# Reading a nanobody interface on a LytR/AlgR regulator

The target is a LytR/AlgR family response regulator transcription factor from Spirosoma, possibly just one domain of it.

Target sequence: MNAPLPPLSKLIKIPGIASPVQSETISHFEGFGNYSRLFFLGKSAPVVVSQTLKLFELQLPNFLRVSKSHLVNPQHIISLDNLKGRSNQLTLSNEVFVPVSRRRIDGIRTQLSVQGVH

Starting nanobody, numbered sequentially along the chain: QVQLVESGGGLVQAGGSLRLSCAASGSLSNANLLGWYRQAPGKQRELVAVIFYSGTANYADSVEGRSTISSDNAKNTVYLQLSSLKPEDTAVYYCNALYPSGRNRFGRDQYWGQGTQVTVSS

Computed backbone of the complex, before any changes:
């Protein structure tokens, strides 16, 4: 039996944000064009940054790239649903729903299993 | 496995203050985050405040500047202090805790209290 992983957080520098950010406070990133929207748990407005999801994926190797447009903090994942005839969907702790692309679903299940080793 | 019980709600006049408490039946020290949500009649439940493992706290815009979330791990209790209360703060307030899961391969164990009513009169 694998014990649950302890909470993971580190201070990271985000371009356009003056103070370092604790990664635990980040819910997810949403990509659009050459920009990303950074969402914090507890804040309604995202922060728009001029960096792509690929850059943040490299800085935050424990975060999960679940689609072309979404990078998610696994510490806030409540469930992954794969309903018959519907797209795979993550539910996050603030009841945010994030689609998981078909191409990535098997890899995401594996990554969640390793991190959820959990 | 973990039970959360809220207290401290009640009727208060606008401009007043209230301190909500949430007692946990287990340790709060290993929680990923602790939070307070609220649900007004006919509305969706909304986040009010969260405190993370690091001690960082985030607040909804509607209560920022007039609310404080804190925890006392020795007492297994999380608090929400609300001040400058407004009629729109009237809601059932729910305690929330998110723990690392030992059983759930794809997520965290999430626990909710039963809620405590806060009513703010004008």
């Amino acid at each position: 039996m694998n014990a649950p992983l302890p909470p993971l957080s580190k201070l990271i520098k985000i371009p356009g944000i003056a103070s370092p950010v604790q990664s635990e406070t980040i819910s997810h990133f949403e990509g659009f064009g050459n920009y990303s929207r950074l969402f914090f748990l507890g804040k309604s407005a995202p922060v728009v940054v001029s960096q792509t999801l690929k850059l943040f994926e490299l800085q935050l190797p424990n975060f999960l790239r679940v689609s072309k447009s979404h990078l998610v903090n696994p510490q806030h994942i409540i469930s992954l649903d794969n309903l018959k005839g519907r797209s795979n969907q993550l539910t996050l702790s603030n009841e945010v729903f994030v689609p998981v692309s078909r191409r990535r679903i098997d890899g995401i299940r594996t990554q969640l299993s390793v991190q959820g080793v959990h | 496995q973990v039970q959360l019980v809220e207290s401290g709600g009640g009727l208060v006049q606008a401009g007043g203050s209230l301190r909500l408490s949430c007692a946990a039946s287990g340790s709060l020290s290993n929680a990923n985050l602790l939070g307070w949500y609220r649900q007004a009649p006919g509305k969706q439940r909304e986040l009010v405040a969260v405190i993370f493992y690091s001690g960082t706290a985030n607040y909804a815009d509607s209560v920022e500047g007039r609310s404080t979330i804190s925890s006392d791990n020795a007492k297994n209790t999380v608090y929400l202090q609300l001040s400058s209360l407004k009629p729109e703060d009237t809601a059932v307030y729910y305690c929330n805790a998110l723990y690392p899961s030992g059983r759930n391969r794809f997520g965290r164990d999430q626990y909710w209290g039963q809620g405590t009513q806060v009513t703010v009169s004008s």

No experiment stands behind these structures or binding outcomes; all are computed predictions.

## Contacts from the three binding loops

Trial 1 makes the replacement S54W in the binder's CDR2, where serine hydrogen-bonds to target E24 through both side chain and backbone. Which word fits the variant's binding, stronger or weaker?

Prediction: Much weaker. No reliable bound arrangement emerges. Tryptophan probably overcrowds a site suited to a small hydroxyl group. The starting design remains the baseline.

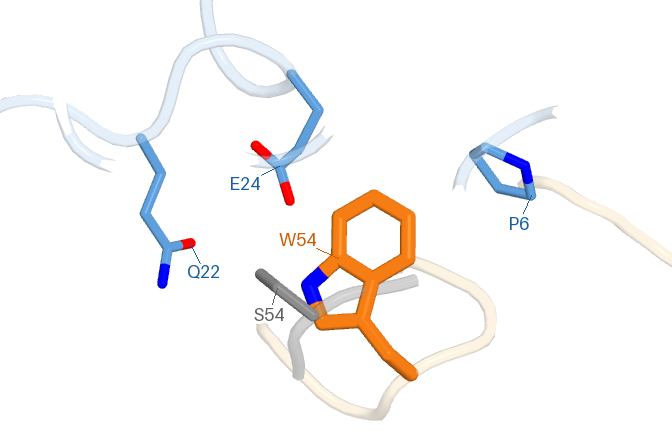
S54W near target P6, Q22 and E24, with the old side chain gray, the new one orange and target residues blue. Throughout, dashed lines are the polar contacts of just the one model drawn; the text follows the consensus of the predictions, so the two can differ.

Trial 2 is L33F+R108H. In CDR1, L33 only grazes target L41 and H76; in CDR3, R108 rests against target Q75 and bonds backbone to backbone with I77. Is there any binding penalty?

Prediction: None; it is a bonus. F33 packs against target L41, Q75 and H76, while H108 keeps arginine's contacts and adds hydrogen bonds to the Q75 and I77 backbone. Fuller packing, extra bonding or both could be responsible. The pair joins the baseline.

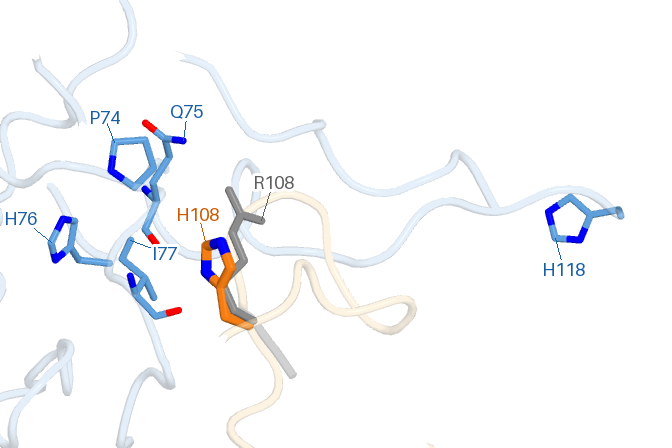
R108H beside target P74, Q75, H76, I77 and H118.

## CDR3 position 101 and CDR2 position 53

Trial 3 is S101Y, at a serine that just brushes target P4. What is the impact on binding strength?

Prediction: Essentially none. Tyrosine reaches target G116, but binder P100 and R105 lose their packing on target P4, L5 and P7. Gain and loss may cancel, and the baseline stands.

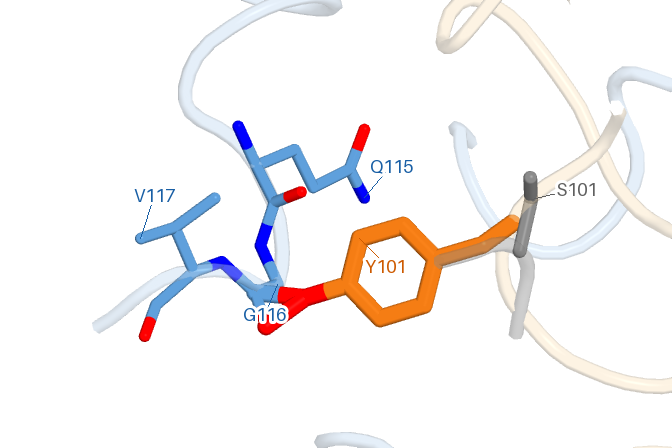
S101Y with target Q115, G116 and V117.

Trial 4 is Y53F. This tyrosine lies against target P7, and its backbone hydrogen-bonds to target E24. Does the replacement strengthen the binder's hold?

Prediction: No, binding stays roughly where it was. The ring still meets target P7, although the bond to E24 goes. The hydroxyl appears dispensable, and the baseline is unchanged.

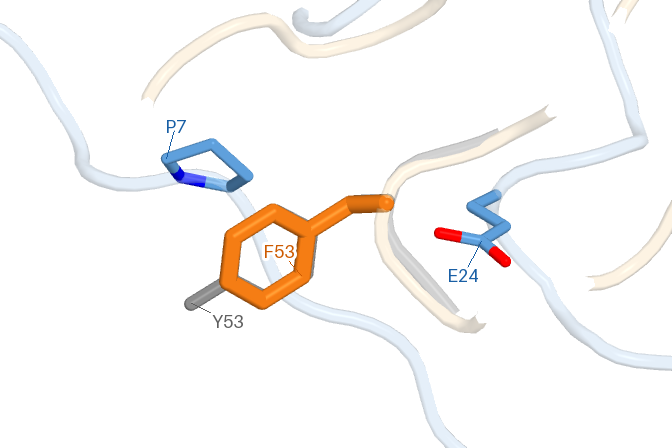
Y53F next to target P7 and E24.

Trial 5 is S101F, again at the serine skimming target P4. True or false: would this boost affinity?

Prediction: False; affinity stays level. Phenylalanine scarcely reaches target G116 and V117, and the same neighboring contacts disappear as with tyrosine. Neither ring seems to find a useful pocket, so S101 stays.

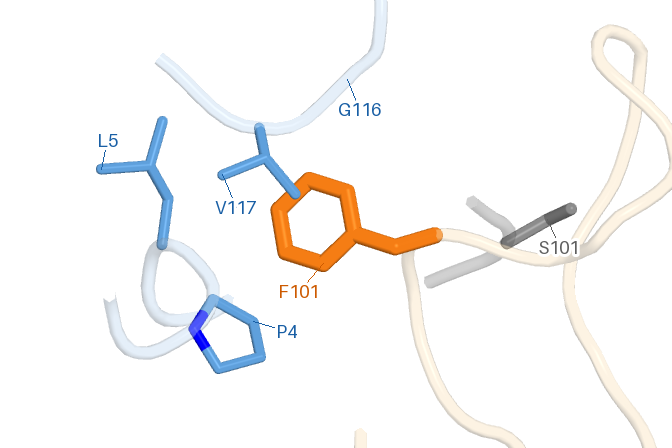
S101F with target P4, L5, G116 and V117.

Trial 6, Y53P, replaces the tyrosine that contacts target P7 and E24. Is the variant's binding stronger or weaker?

Prediction: Neither; about equal. Proline gives up target P7 and only brushes E24. Since even the ring can go, these contacts probably contribute little. The baseline keeps Y53.

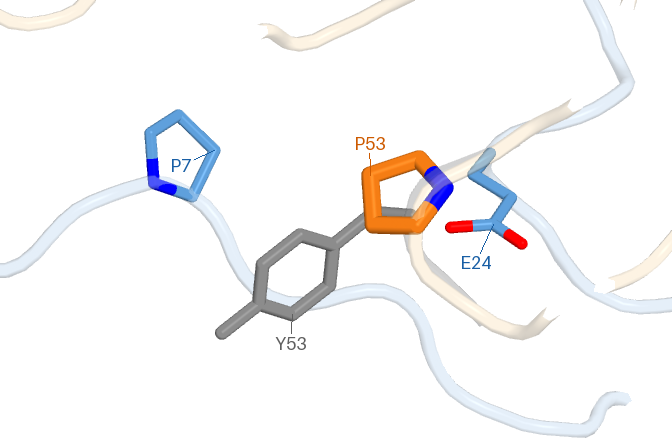
Y53P near target P7 and E24.

## Around target Q111 and L112

Trial 7 is F106L in CDR3, where phenylalanine touches target L5, L64, P74, Q111 and L112. Does this carry a binding penalty?

Prediction: No, it brings a gain. Leucine still packs against target L64, Q111 and L112, and the backbones of binder residues 105 and 106 now hydrogen-bond to that of Q111. A smaller hydrophobic side chain may let the loop settle closer. F106L enters the baseline.

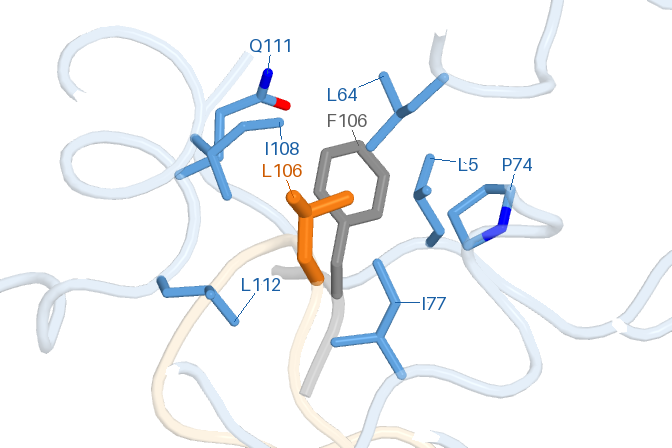
F106L among target L5, L64, P74, I77, I108, Q111 and L112.

Trial 8 is L34M+Y53R+N104S. L34 in CDR1 has no lasting contact, Y53 meets target P7 and E24, and N104 in CDR3 leans on target L112. How does binding strength respond?

Prediction: It increases. M34 remains uninvolved, R53 packs against target L8, and S104 hydrogen-bonds to the target L112 backbone. Framework residues Y37 and L47 also reach target N94. Serine's bond plausibly helps anchor the loop, but no replacement is tested alone. All three are carried forward.

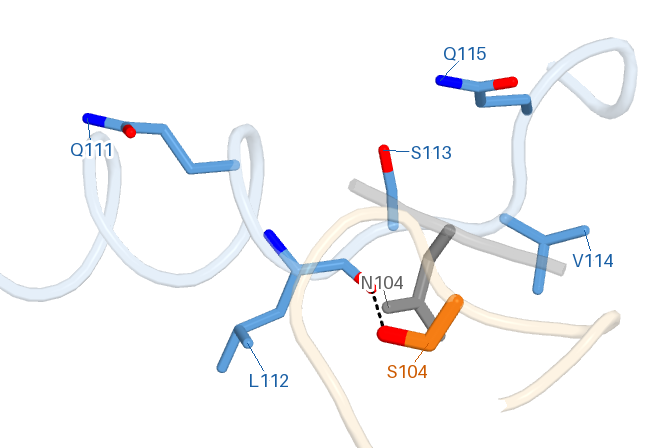
N104S beside target Q111, L112, S113, V114 and Q115.

## The L41 loop and the edge of CDR3

Trial 9 is N58Y in CDR2. Asparagine hydrogen-bonds to the backbone of target L41 and lies against G42 and K43. Does tyrosine strengthen the hold?

Prediction: No, binding gets weaker. Y58 still bonds to the target L41 backbone, but packs on T25 and L41 instead, while binder F52 loses its contact with L41. The larger ring may disturb the packing around that leucine. The baseline retains N58.

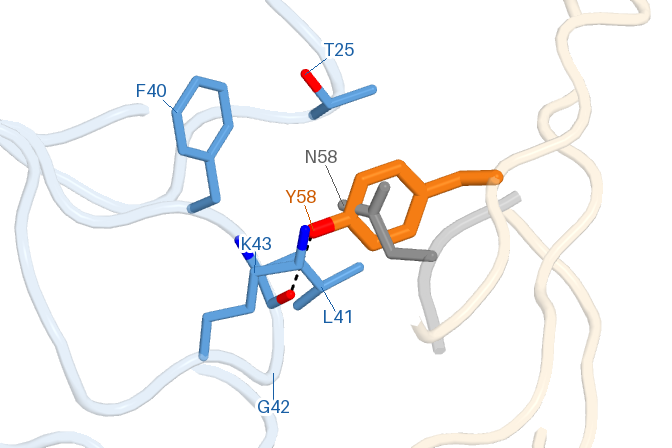
N58Y with target T25, F40, L41, G42 and K43.

Trial 10 is G102Y, at a CDR3 glycine in faint contact with target V114. True or false: does affinity rise?

Prediction: False; it stays level. Tyrosine finds no lasting partner, probably because it faces solvent, and it is not adopted.

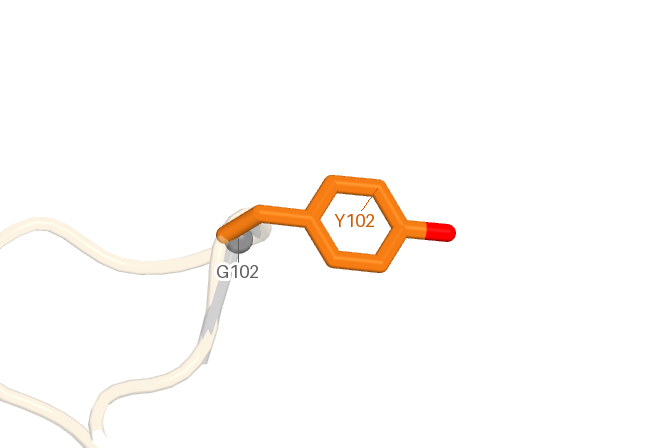
G102Y, with no target residue close enough to be drawn.

Trial 11 is F52L+N58L, both in CDR2. F52 covers target E24, T25 and L41, while N58 bonds to the L41 backbone and touches G42 and K43. Stronger or weaker?

Prediction: Far weaker. L52 no longer reaches target L41. L58 packs on target T25 and L41, but its side chain cannot hydrogen-bond, and binder F33 loses target H76 and S93. The cluster around L41 seems to loosen, though the two replacements' shares are unknown. The baseline stands.

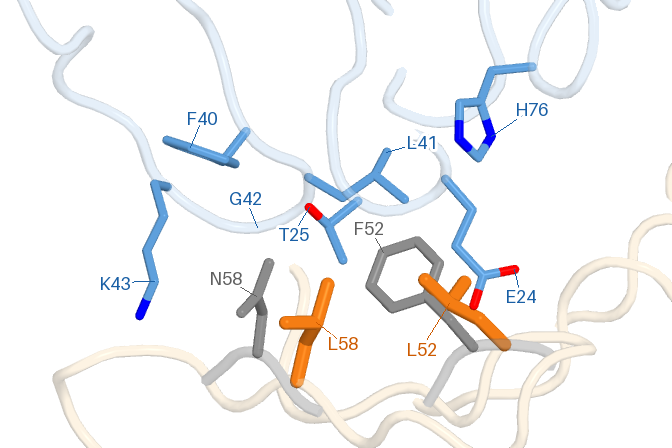
F52L+N58L with target E24, T25, F40, L41, G42, K43 and H76.

## CDR3 and its neighboring loops

Trial 12 is F33A+S104P+R105F. F33 packs against target L41, H76 and S93, and S104 bonds to the target L112 backbone. In CDR3, R105 also pairs backbones with target S113 and touches Q115. Any binding penalty?

Prediction: Yes, a large one. A33 loses steady contact, P104 merely rests on target S113, and F105 moves to target L80, N82 and R109. Losing the aromatic packing, rerouting CDR3 or both could explain the drop. None is kept.

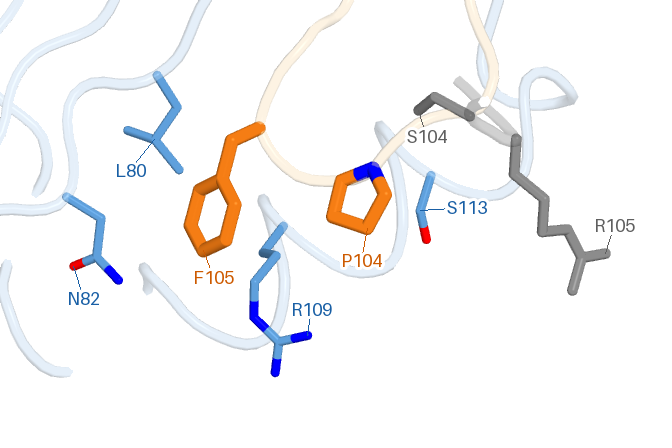
S104P+R105F with target L80, N82, R109 and S113, the old binder laid onto the new pose.

Trial 13 is L98V+S104D+L106F, all in CDR3. L98 spans target H76 and I78, S104 bonds to the L112 backbone, and L106 touches target L64, P74 and Q111. What happens to binding strength?

Prediction: It decreases. V98 reaches only target I78, D104 touches L112 and V114 without the hydrogen bond, and F106 trades L64 for L112. Restoring phenylalanine reverses trial 7 and probably contributes, though all three may matter. The baseline is unchanged.

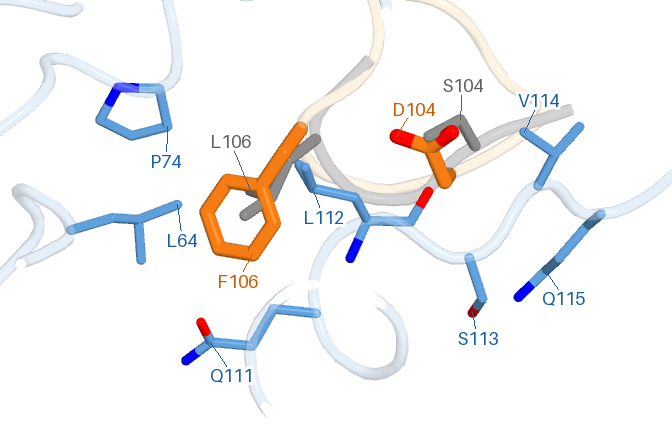
S104D+L106F among target L64, P74, Q111, L112, S113, V114 and Q115.

Trial 14 is R103I, at a CDR3 arginine that glances off target V114. Does it tighten the binder's grip?

Prediction: No, binding is about the same. Isoleucine only skims target S113, V114 and Q115, suggesting that this position is too peripheral for charge or hydrophobicity to matter much. R103 stays.

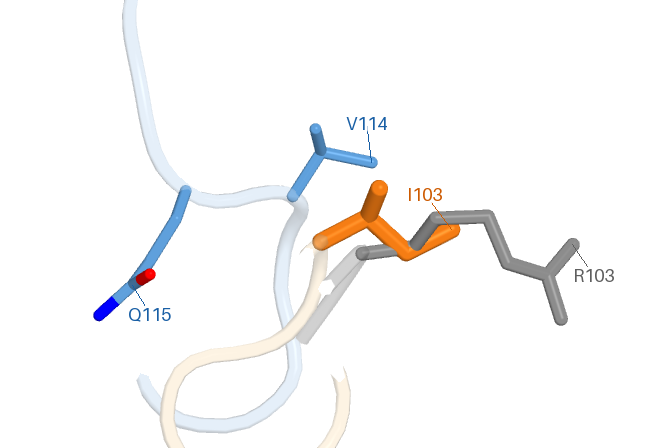
R103I near target V114 and Q115.

Trial 15 is N30F+S54T+L98G. N30 in CDR1 brushes target L5, S54 bonds to target E24, and L98 packs against target H76 and I78. True or false: would these raise affinity?

Prediction: False; affinity falls sharply. T54 preserves the bonding to target E24, while F30 and G98 make no steady contact. A gap left by removing leucine is the likeliest cause, though it is not isolated. The baseline holds.

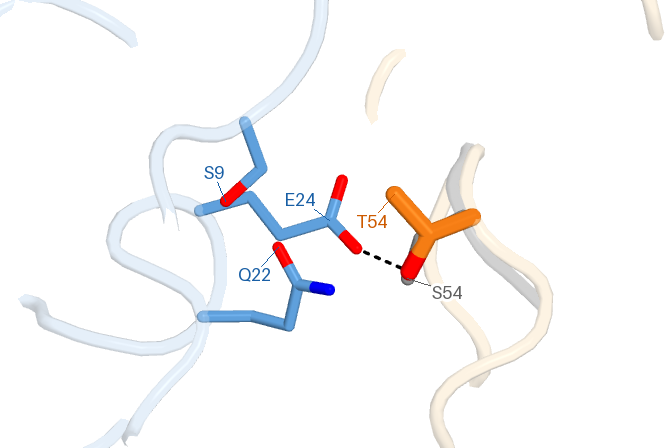
S54T with target S9, Q22 and E24.

Trial 16 is S54R+L98T+L106G. S54 bonds to target E24, L98 meets target H76 and I78, and L106 meets target L64, P74 and Q111. Is binding stronger or weaker?

Prediction: Much weaker. R54 packs on target Q22 and E24 and keeps its backbone bond, but forms no salt bridge. T98 hardly reaches target I78, and G106 offers only a backbone bond to target L112. The combined loss of hydrophobic packing and serine's hydroxyl is probably costly. None is adopted.

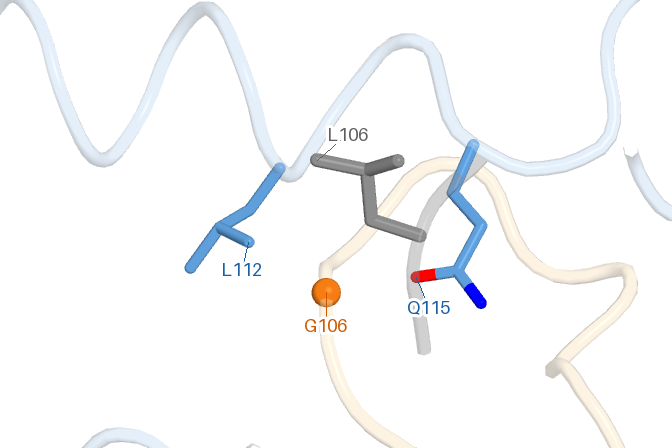
L106G with target L112 and Q115, the old binder laid onto the new pose.

## The interface as a whole

The best design comes from trial 8 and carries L33F+L34M+Y53R+N104S+F106L+R108H. It is predicted to bind far better than the start, with a confidently modelled interface.

Final sequence: QVQLVESGGGLVQAGGSLRLSCAASGSLSNANFMGWYRQAPGKQRELVAVIFRSGTANYADSVEGRSTISSDNAKNTVYLQLSSLKPEDTAVYYCNALYPSGRSRLGHDQYWGQGTQVTVSS

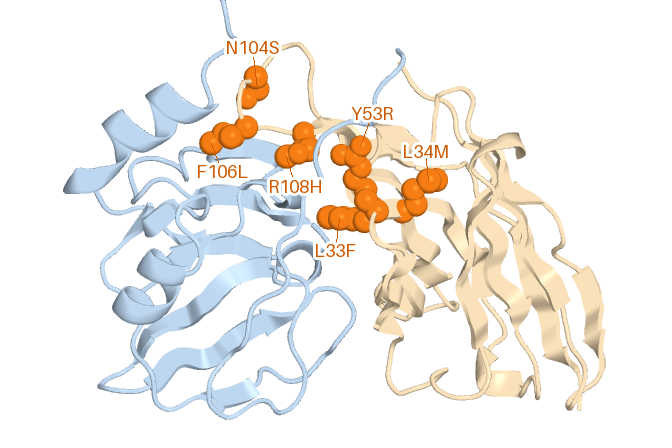
The final complex, with the target pale blue, the binder pale orange and side chains that differ from the start as orange spheres.

The predictions favor well-fitted hydrophobic side chains: aromatic rings at binder positions 33 and 52 around target L41, leucine at 98 across target H76 and I78, and leucine rather than phenylalanine at 106 against target L64, P74 and Q111. Of these, only the preference at 106 is tested alone.

They also favor compact hydrogen-bonding residues: a small hydroxyl at 54 for target E24, and N58, S104 and H108 for the target backbone at L41, L112 and I77, respectively. The evidence for the last two comes from combined replacements.

Binder positions 53 and 101 to 103 appear tolerant, with no predicted gain from the single replacements tried. The changes to avoid, on these predictions, are bulky rings at 54 or 58 and combinations that shrink the side chains at 33, 52 or 98 or strip away the leucine at 106.